User: The target is a DUF6285 domain-containing protein.

Target sequence: MQDRPDIAELLEAVAAFLREQVVPATEGQVAFHARVAANTLDIVRREVQLGPVAQSNELARLHALLGPGAPSDLSEANRLLCARMAEGALDPATPGLLDHLRQTTRDKLAVDQPGYAAGTKKKED

Starting binder sequence: MEELLREIRRIFRRFDREIDRAFEAGESASSILERIYEDINRERRRLRRRLAASEGASEEAEVQAAVVDLVFRQLPFLVAERVEEREAR

Here is the predicted structure of the unmutated complex.
Amino acid sequence: MQDRPDIAELLEAVAAFLREQVVPATEGQVAFHARVAANTLDIVRREVQLGPVAQSNELARLHALLGPGAPSDLSEANRLLCARMAEGALDPATPGLLDHLRQTTRDKLAVDQPGYAAGTKKKED
Amino acid sequence: MEELLREIRRIFRRFDREIDRAFEAGESASSILERIYEDINRERRRLRRRLAASEGASEEAEVQAAVVDLVFRQLPFLVAERVEEREAR
């Protein structure tokens, strides 16, 4: 049995190749798109690393908010959440609603923009 | 956040009332949906512009933008369900 690289390690290796070999060896649009591709691979890597736990925790919070009979599918549970917010059955005073929305946003930012999600200082202007 | 959620609820209640009035006036389901889908897009753009005009990139602003995206992604389906329910009466 071998200790194989996980998917995140493979994605990191390809992103490093793009940044360390392809970008310096190219110019213009090719170099620009290679950097964009490397950044995209980093996003996918973070989705692989963080996504499953974040989605499991999101579903658990949704079930607490929606109660018995809540859908087990995350997309359907979110649709029901939105329906209840739109109809007024859930509102800002509902225990856990705002915390759920904040945590869901933090989880998405950890994948898309990790500096912001970690509570670091805002970017320079 | 309270204000955003109240505004979203007002928007949905307005659509709900408009669906009822349009069926009472004899409009077809497809005509009603076409008009309301245009209104949904307009409201999404309005809310997104207002949030983008906010000074400072804060966590609260990001949460509000995420809520707008979440809700307005689902609104067309919710409206379609309401129109189908009304049409079946």

Model: The structures here are model-generated, and effects on binding are predicted from those interfaces, not measured.

User: What happens in the first round, with valine in place of the binder's Leu5 and aspartate in place of Glu59?

Model: Predicted binding is reduced. In helix 1, Val5 keeps leucine's contact with the target's Pro92 and adds Met85. In helix 3, however, Glu59 forms a salt bridge with the target's Arg106 that Asp59 loses, probably because it is a carbon shorter. The starting design remains the parent.

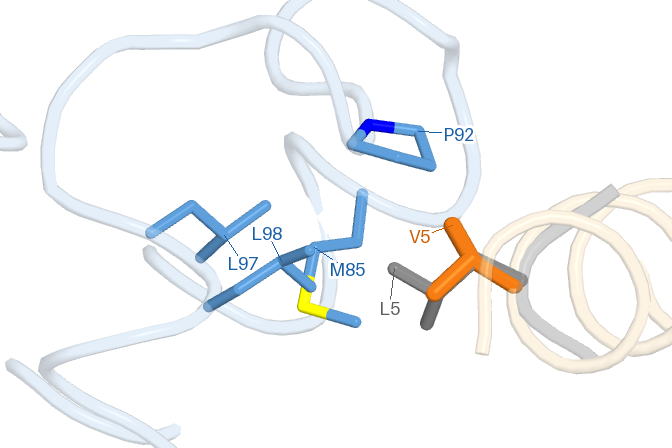
Valine in place of Leu5 near the target's Met85 and Pro92, with the old side chain gray, the new one orange and target residues blue. Each close-up shows one of several predicted models, with close polar atoms joined by dashes; the text follows the consensus of the predictions, so the two can differ.

User: What about lysine in place of Leu5, with methionine in place of Phe12?

Model: Computed binding goes down sharply. In the parent, these helix 1 residues rest against the target's Pro92 and Ala86, respectively. The variant cannot be placed reliably, so its contacts are unknown. A charge beside proline and the loss of an aromatic ring could each be costly.

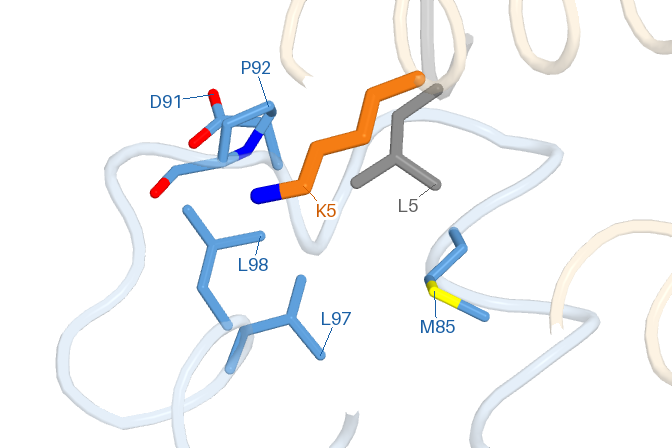
Lysine in place of Leu5, overlaid on the parent's pose, near the target's Met85, Asp91 and Pro92.

User: And phenylalanine in place of Leu78, with glutamine in place of Arg82?

Model: This pair is computed to be strongly unfavorable. Both lie in helix 3, where Leu78 nestles against the target's Arg79, Cys82 and Ala83, while the binder's Arg82 has no lasting contact. No dependable pose emerges, but the ring may fit poorly in leucine's space.

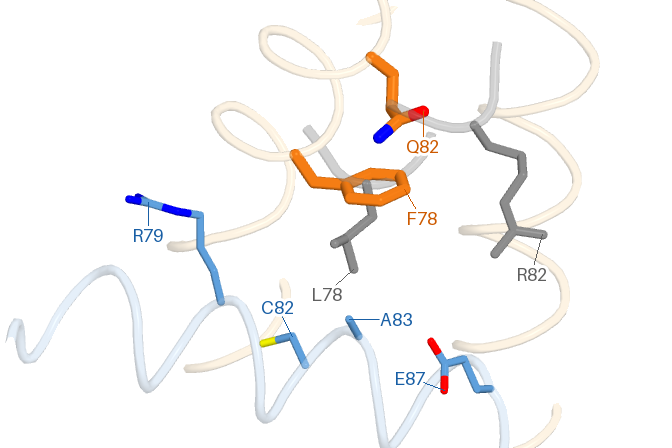
Phenylalanine in place of Leu78 and glutamine in place of Arg82, with the target's Arg79, Cys82, Ala83 and Glu87.

User: How does the binder fare with serine in place of Val63 and methionine in place of Val67?

Model: Its predicted binding is reduced. From helix 3, Val63 touches the target's Arg102 and Thr105, and Val67 touches Leu101. The variant's position is uncertain. Serine offers less nonpolar surface and methionine is longer and more flexible, so either might loosen the fit.

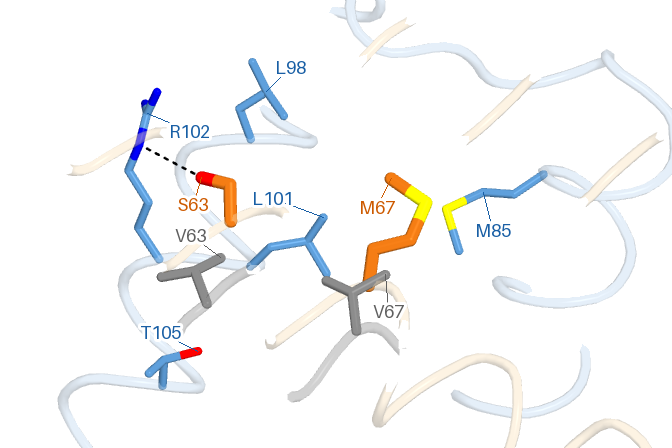
Serine in place of Val63 and methionine in place of Val67, facing the target's Leu101, Arg102 and Thr105.

User: Suppose asparagine goes in place of Leu5, and glutamine in place of Ala66?

Model: Computed binding goes down. Leu5 normally meets the target's Pro92, and Ala66, in helix 3, sits against the target's Thr105. Both mutations put polar amides where nonpolar groups make the contact, a plausible cost, though the model yields no trustworthy arrangement to inspect.

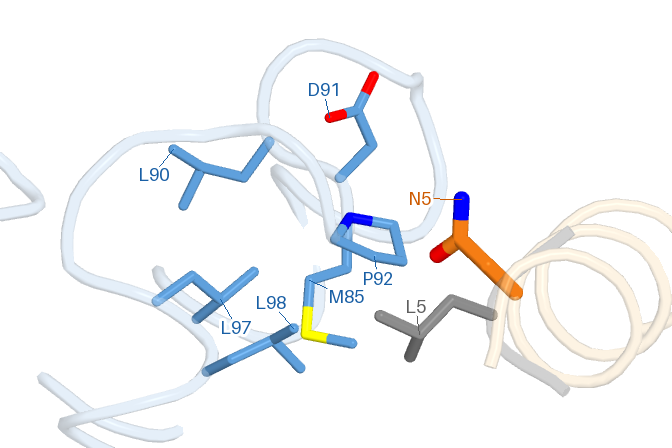
Asparagine in place of Leu5, near the target's Met85, Pro92 and Leu98.

User: What comes of serine in place of Glu59 and glutamine in place of Leu70?

Model: A large reduction in predicted binding. Serine cannot reproduce the salt bridge to the target's Arg106. Leu70, midway along helix 3, leans on the target's Asn78 and Cys82, where glutamine would be much more polar. With the pose unresolved, both explanations remain inferences.

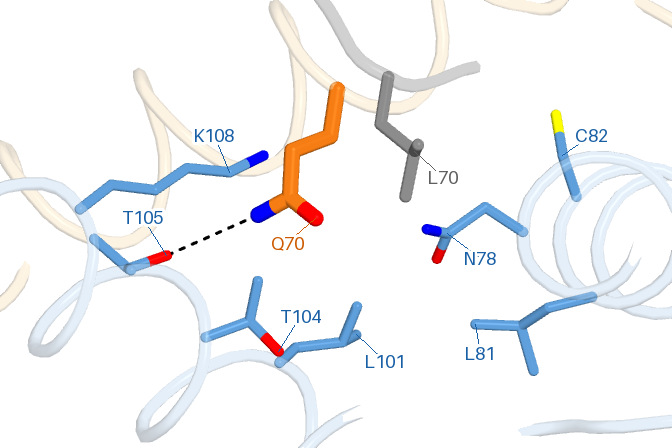
Glutamine in place of Leu70, with the target's Asn78, Leu81 and Cys82.

User: Next, what about glycine in place of Ala22 and phenylalanine in place of Val71?

Model: Predicted binding is improved, and this becomes the parent. Position 22, in helix 1, makes no persistent target contact either way. In helix 3, Val71 grazes the target's Cys82 and Met85, and Phe71 grazes Cys82 and Ala86. Elsewhere, the binder's Leu5 gains the target's Asp91, and Ile8 gains Ala86. Helix 1 may therefore sit more snugly, though neither mutation can be credited alone.

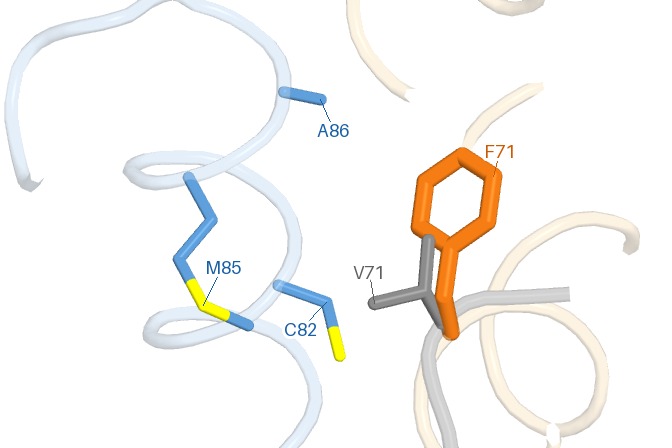
Phenylalanine in place of Val71, beside the target's Cys82, Met85 and Ala86.

User: What do glycine in place of Ser58 and arginine in place of Gln74 do?

Model: Together they are computed to be unfavorable. In the loop before helix 3, Gly58 makes a backbone hydrogen bond to the target's Tyr116 that the parent lacks, and the binder's Glu60 gains a salt bridge to Arg102. In helix 3, Arg74 keeps glutamine's contacts with the target's Asn78, Arg79 and Cys82, but loses its hydrogen bond to Arg79 and puts like charges together. That may outweigh the gains, especially as helix 1 also loses contacts with the target's Ala86 and Asp91.

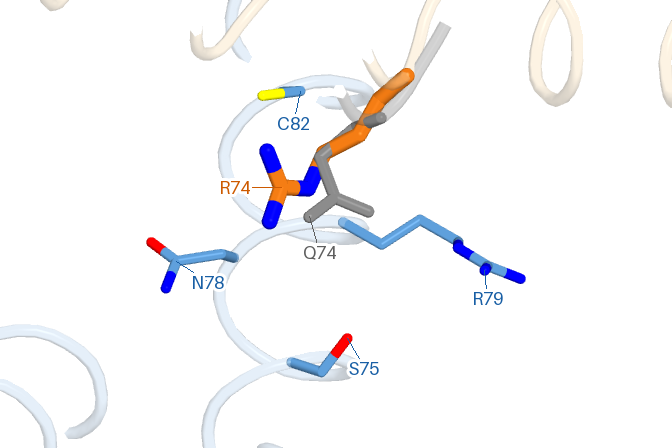
Arginine in place of Gln74, with the target's Ser75, Asn78, Arg79 and Cys82.

User: And tyrosine in place of Met1, with leucine in place of Ile8?

Model: Computed binding goes down steeply. Met1, at the binder's tip, lies against the target's Leu98, and Ile8, in helix 1, against Ala86. A rigid ring or different branching might disturb those fits, but the variant's placement is too doubtful to tell.

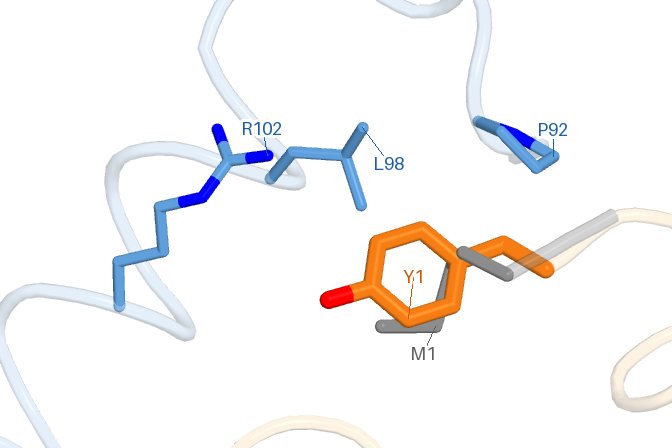
Tyrosine in place of Met1, near the target's Pro92, Leu98 and Arg102.

User: How about tryptophan in place of Phe12 and aspartate in place of Ala57?

Model: Computed binding goes up, and both mutations are carried forward. Trp12 keeps the contact with the target's Ala86, using a broader ring. In the loop, Ala57 has no stable contact in the parent, whereas Asp57 makes a backbone hydrogen bond to the target's Tyr116. Either change could contribute.

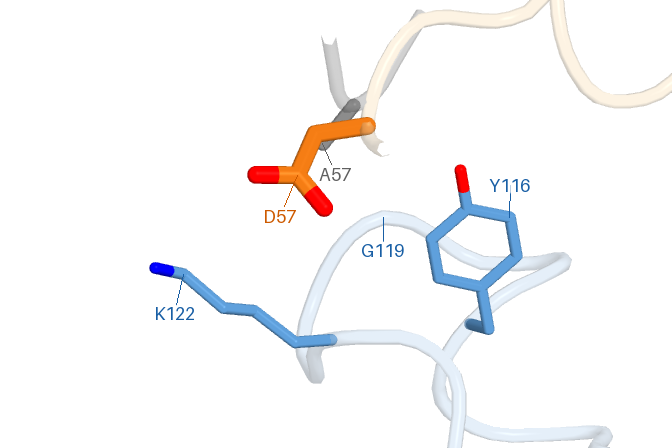
Aspartate in place of Ala57, near the target's Tyr116, Gly119 and Lys122.

User: What if valine goes in place of both Leu70 and Leu78?

Model: Predicted binding is greatly reduced, with no reliable pose. The two leucines flank the target's Cys82. Valine is also nonpolar, but it is shorter and less suited to a helix, so greasiness alone seems insufficient at one or both sites.

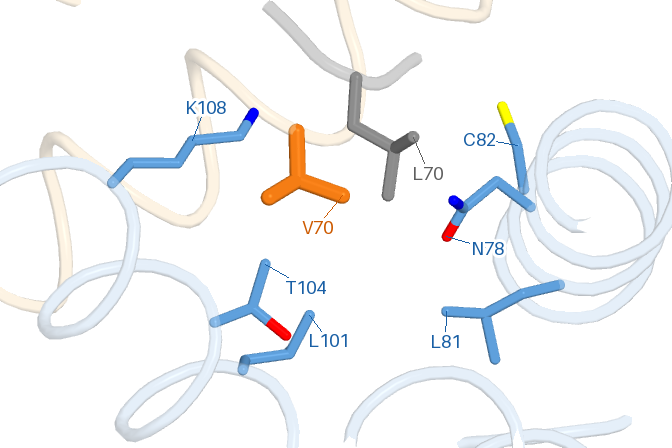
Valine in place of Leu70, with the target's Asn78, Leu81 and Cys82.

User: Then methionine in place of Phe71, with isoleucine in place of Leu78?

Model: That combination is computed to be very unfavorable. Met71 engages the target's Cys82, Met85 and Ala86 more fully than the ring does. Yet Ile78 only skims the target's Arg79 and loses Cys82 and Ala83, suggesting that leucine's shape matters. The binder's Leu5 and Ile8 lose contacts too, and its Asp69 loses a salt bridge to the target's Lys108.

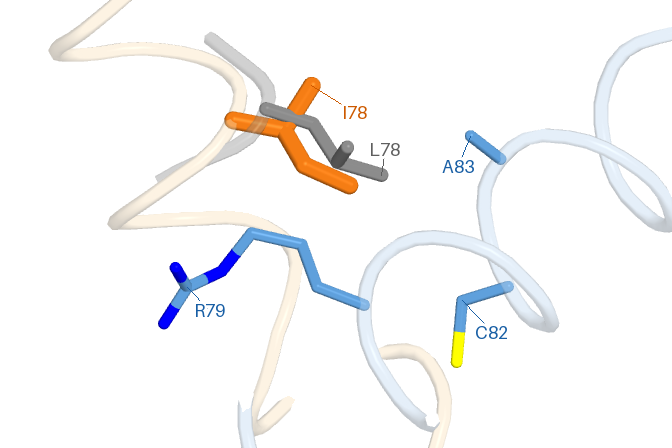
Isoleucine in place of Leu78, beside the target's Arg79, Cys82 and Ala83.

User: What follows from tyrosine in place of Glu59 and leucine in place of Val63?

Model: Computed binding goes down a long way. Tyr59 hydrogen-bonds to the backbone of the target's Arg102, but the Arg106 salt bridge is gone. Leu63 keeps valine's contacts with the target's Leu101 and Arg102 while losing Thr105, and Asp57 loses its hydrogen bond. The larger side chains may unsettle this end of helix 3.

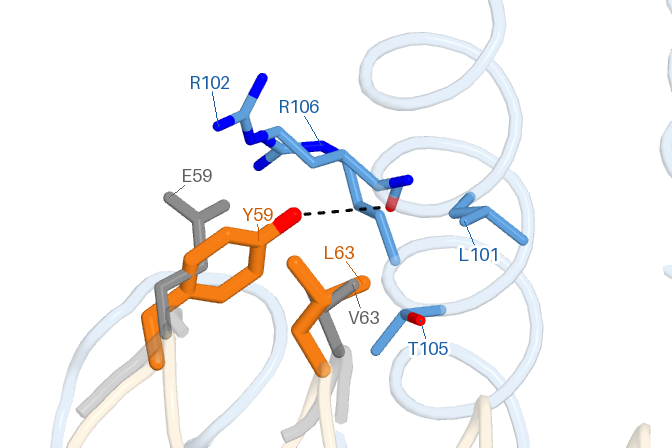
Leucine in place of Val63 and tyrosine in place of Glu59, with the target's Leu101, Arg102, Thr105 and Arg106.

User: And lysine in place of Ala66, with serine in place of Phe77?

Model: Predicted binding is reduced. Lys66 still touches the target's Thr105, while Ser77, in helix 3, trades the ring's contact with the target's Arg79 for a hydrogen bond. The binder also loses the hydrogen bond from Gln74 to Arg79 and its salt bridges to the target's Lys108 and Lys123. Added positive charge near those lysines may be part of the cost.

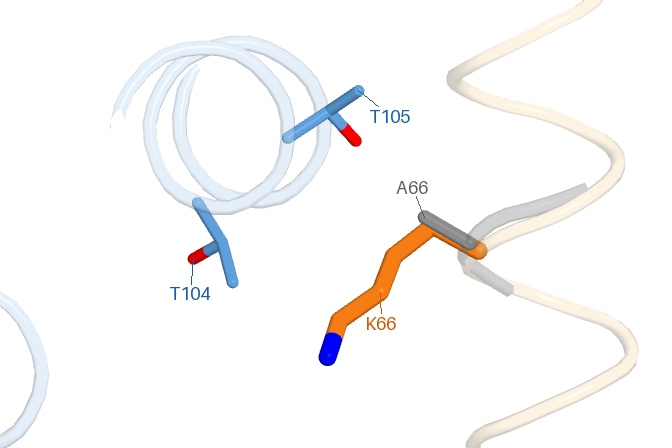
Lysine in place of Ala66, next to the target's Thr104 and Thr105.

User: What about phenylalanine in place of Arg9 and arginine in place of Leu78?

Model: These are computed to be highly unfavorable, and the binder shifts on the target. In helix 1, Phe9 meets the target's Met85 instead of Ala86 and Gly88. Arg78 keeps none of leucine's contacts, perhaps repelled by the target's Arg79. Phe71 gains the target's Met85, but Leu5, Ile8 and Asp57 all lose interactions.

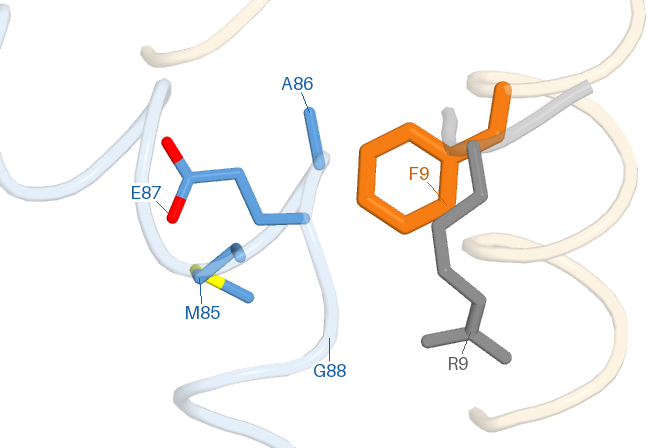
Phenylalanine in place of Arg9, near the target's Met85, Ala86, Glu87 and Gly88.

User: How do methionine in place of Arg9 and tyrosine in place of Gln74 fare?

Model: Computed binding goes down substantially. Met9 touches the target's Asp91, giving up Ala86 and Gly88. Tyr74 retains the surrounding contacts but hydrogen-bonds to the target's Ser75 instead of Arg79. The binder's Ile8 also leaves Ala86, and Glu62 loses its salt bridge to the target's Lys123. The new interactions appear to be poor substitutes.

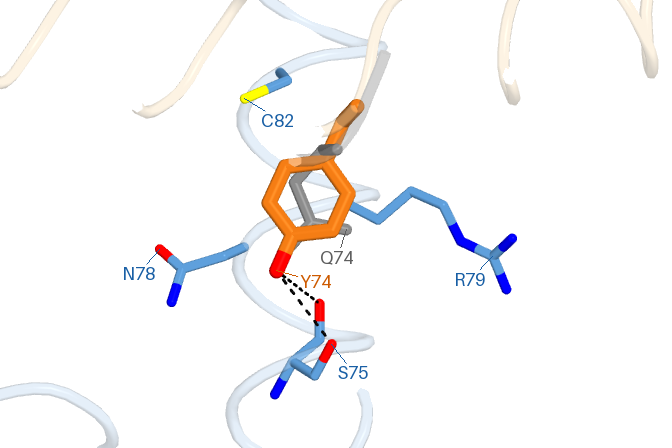
Tyrosine in place of Gln74, with the target's Ser75, Asn78, Arg79 and Cys82.

User: What happens with aspartate in place of both Glu60 and Glu62?

Model: Predicted binding is improved, making this the new parent. Both sit early in helix 3. Position 60 has no consistent target contact before or after. Asp62 preserves glutamate's contacts with the target's Leu109 and Tyr116, including a hydrogen bond to Tyr116, and its salt bridge to Lys123. Leu5 gains the target's Met85 while Asp57 loses its hydrogen bond, so the contacts do not clearly explain the gain.

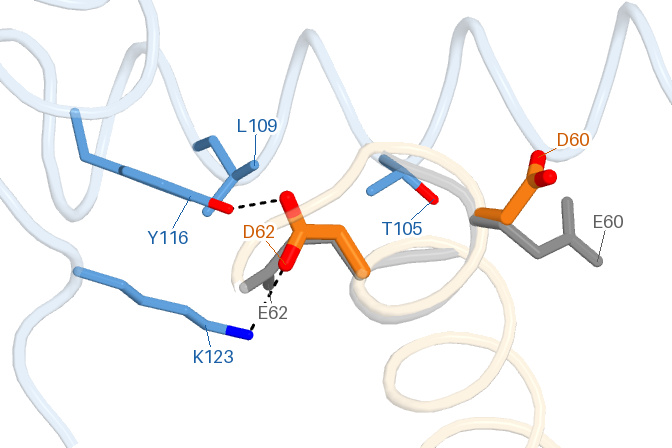
Aspartate in place of Glu62 and Glu60, with the target's Thr105, Leu109, Tyr116 and Lys123.

User: And aspartate in place of Val63, with arginine in place of Leu70?

Model: Predicted binding is heavily reduced, so the parent stays. Val63 fits against the target's Leu101, Arg102 and Thr105, and Leu70 against Asn78 and Cys82. No credible pose is found, but burying charges at these close contacts would probably be costly.

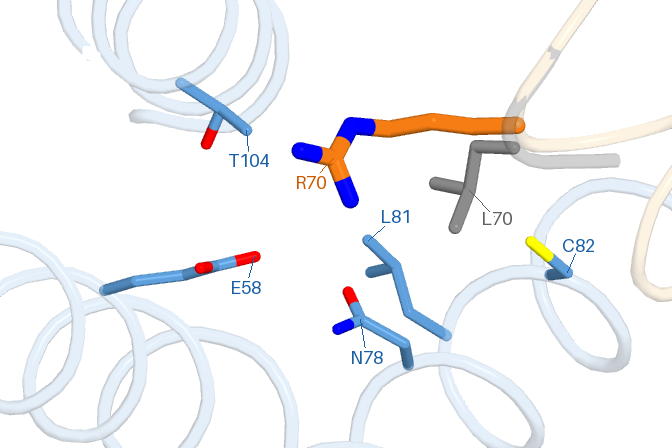
Arginine in place of Leu70, near the target's Asn78, Leu81 and Cys82.

User: Which design is best overall, and what does this target want from a binder?

Model: The best carries Trp12, Gly22, Asp57, Asp60, Asp62 and Phe71. Its predicted binding is greatly improved over the start, and its interface is modelled with confidence.

Final binder sequence: MEELLREIRRIWRRFDREIDRGFEAGESASSILERIYEDINRERRRLRRRLAASEGDSEDADVQAAVVDLFFRQLPFLVAERVEEREAR

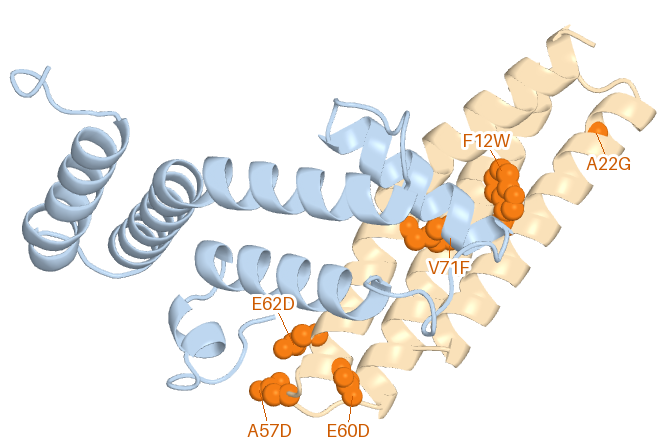
The final complex, with the target pale blue, the binder pale orange and side chains that differ from the start as orange spheres.

Because the mutations come in pairs, preferences at single positions are inferred. The predictions favor a closely fitted nonpolar stripe on helix 3: leucines at 70 and 78 around the target's Cys82, valines at 63 and 67 by its Leu101, and a small alanine at 66 against its Thr105. On helix 1, they favor Leu5 at the target's Pro92, with Ile8, Arg9 and an aromatic residue at 12 around its Ala86.

Among polar contacts, they favor Gln74 and the ring of Phe77 at the target's Arg79, plus acids facing its basic residues: a full-length glutamate at 59 for Arg106, Asp69 for Lys108 and Asp62 for Lys123.

They suggest avoiding polar or charged groups in the nonpolar stripe, added positive charge near the target's Arg79 or Lys108, and even similar-looking replacements for Leu70, Leu78 or Val63. The predicted gains come from pairs that change peripheral or lightly engaged positions and leave that central fit intact.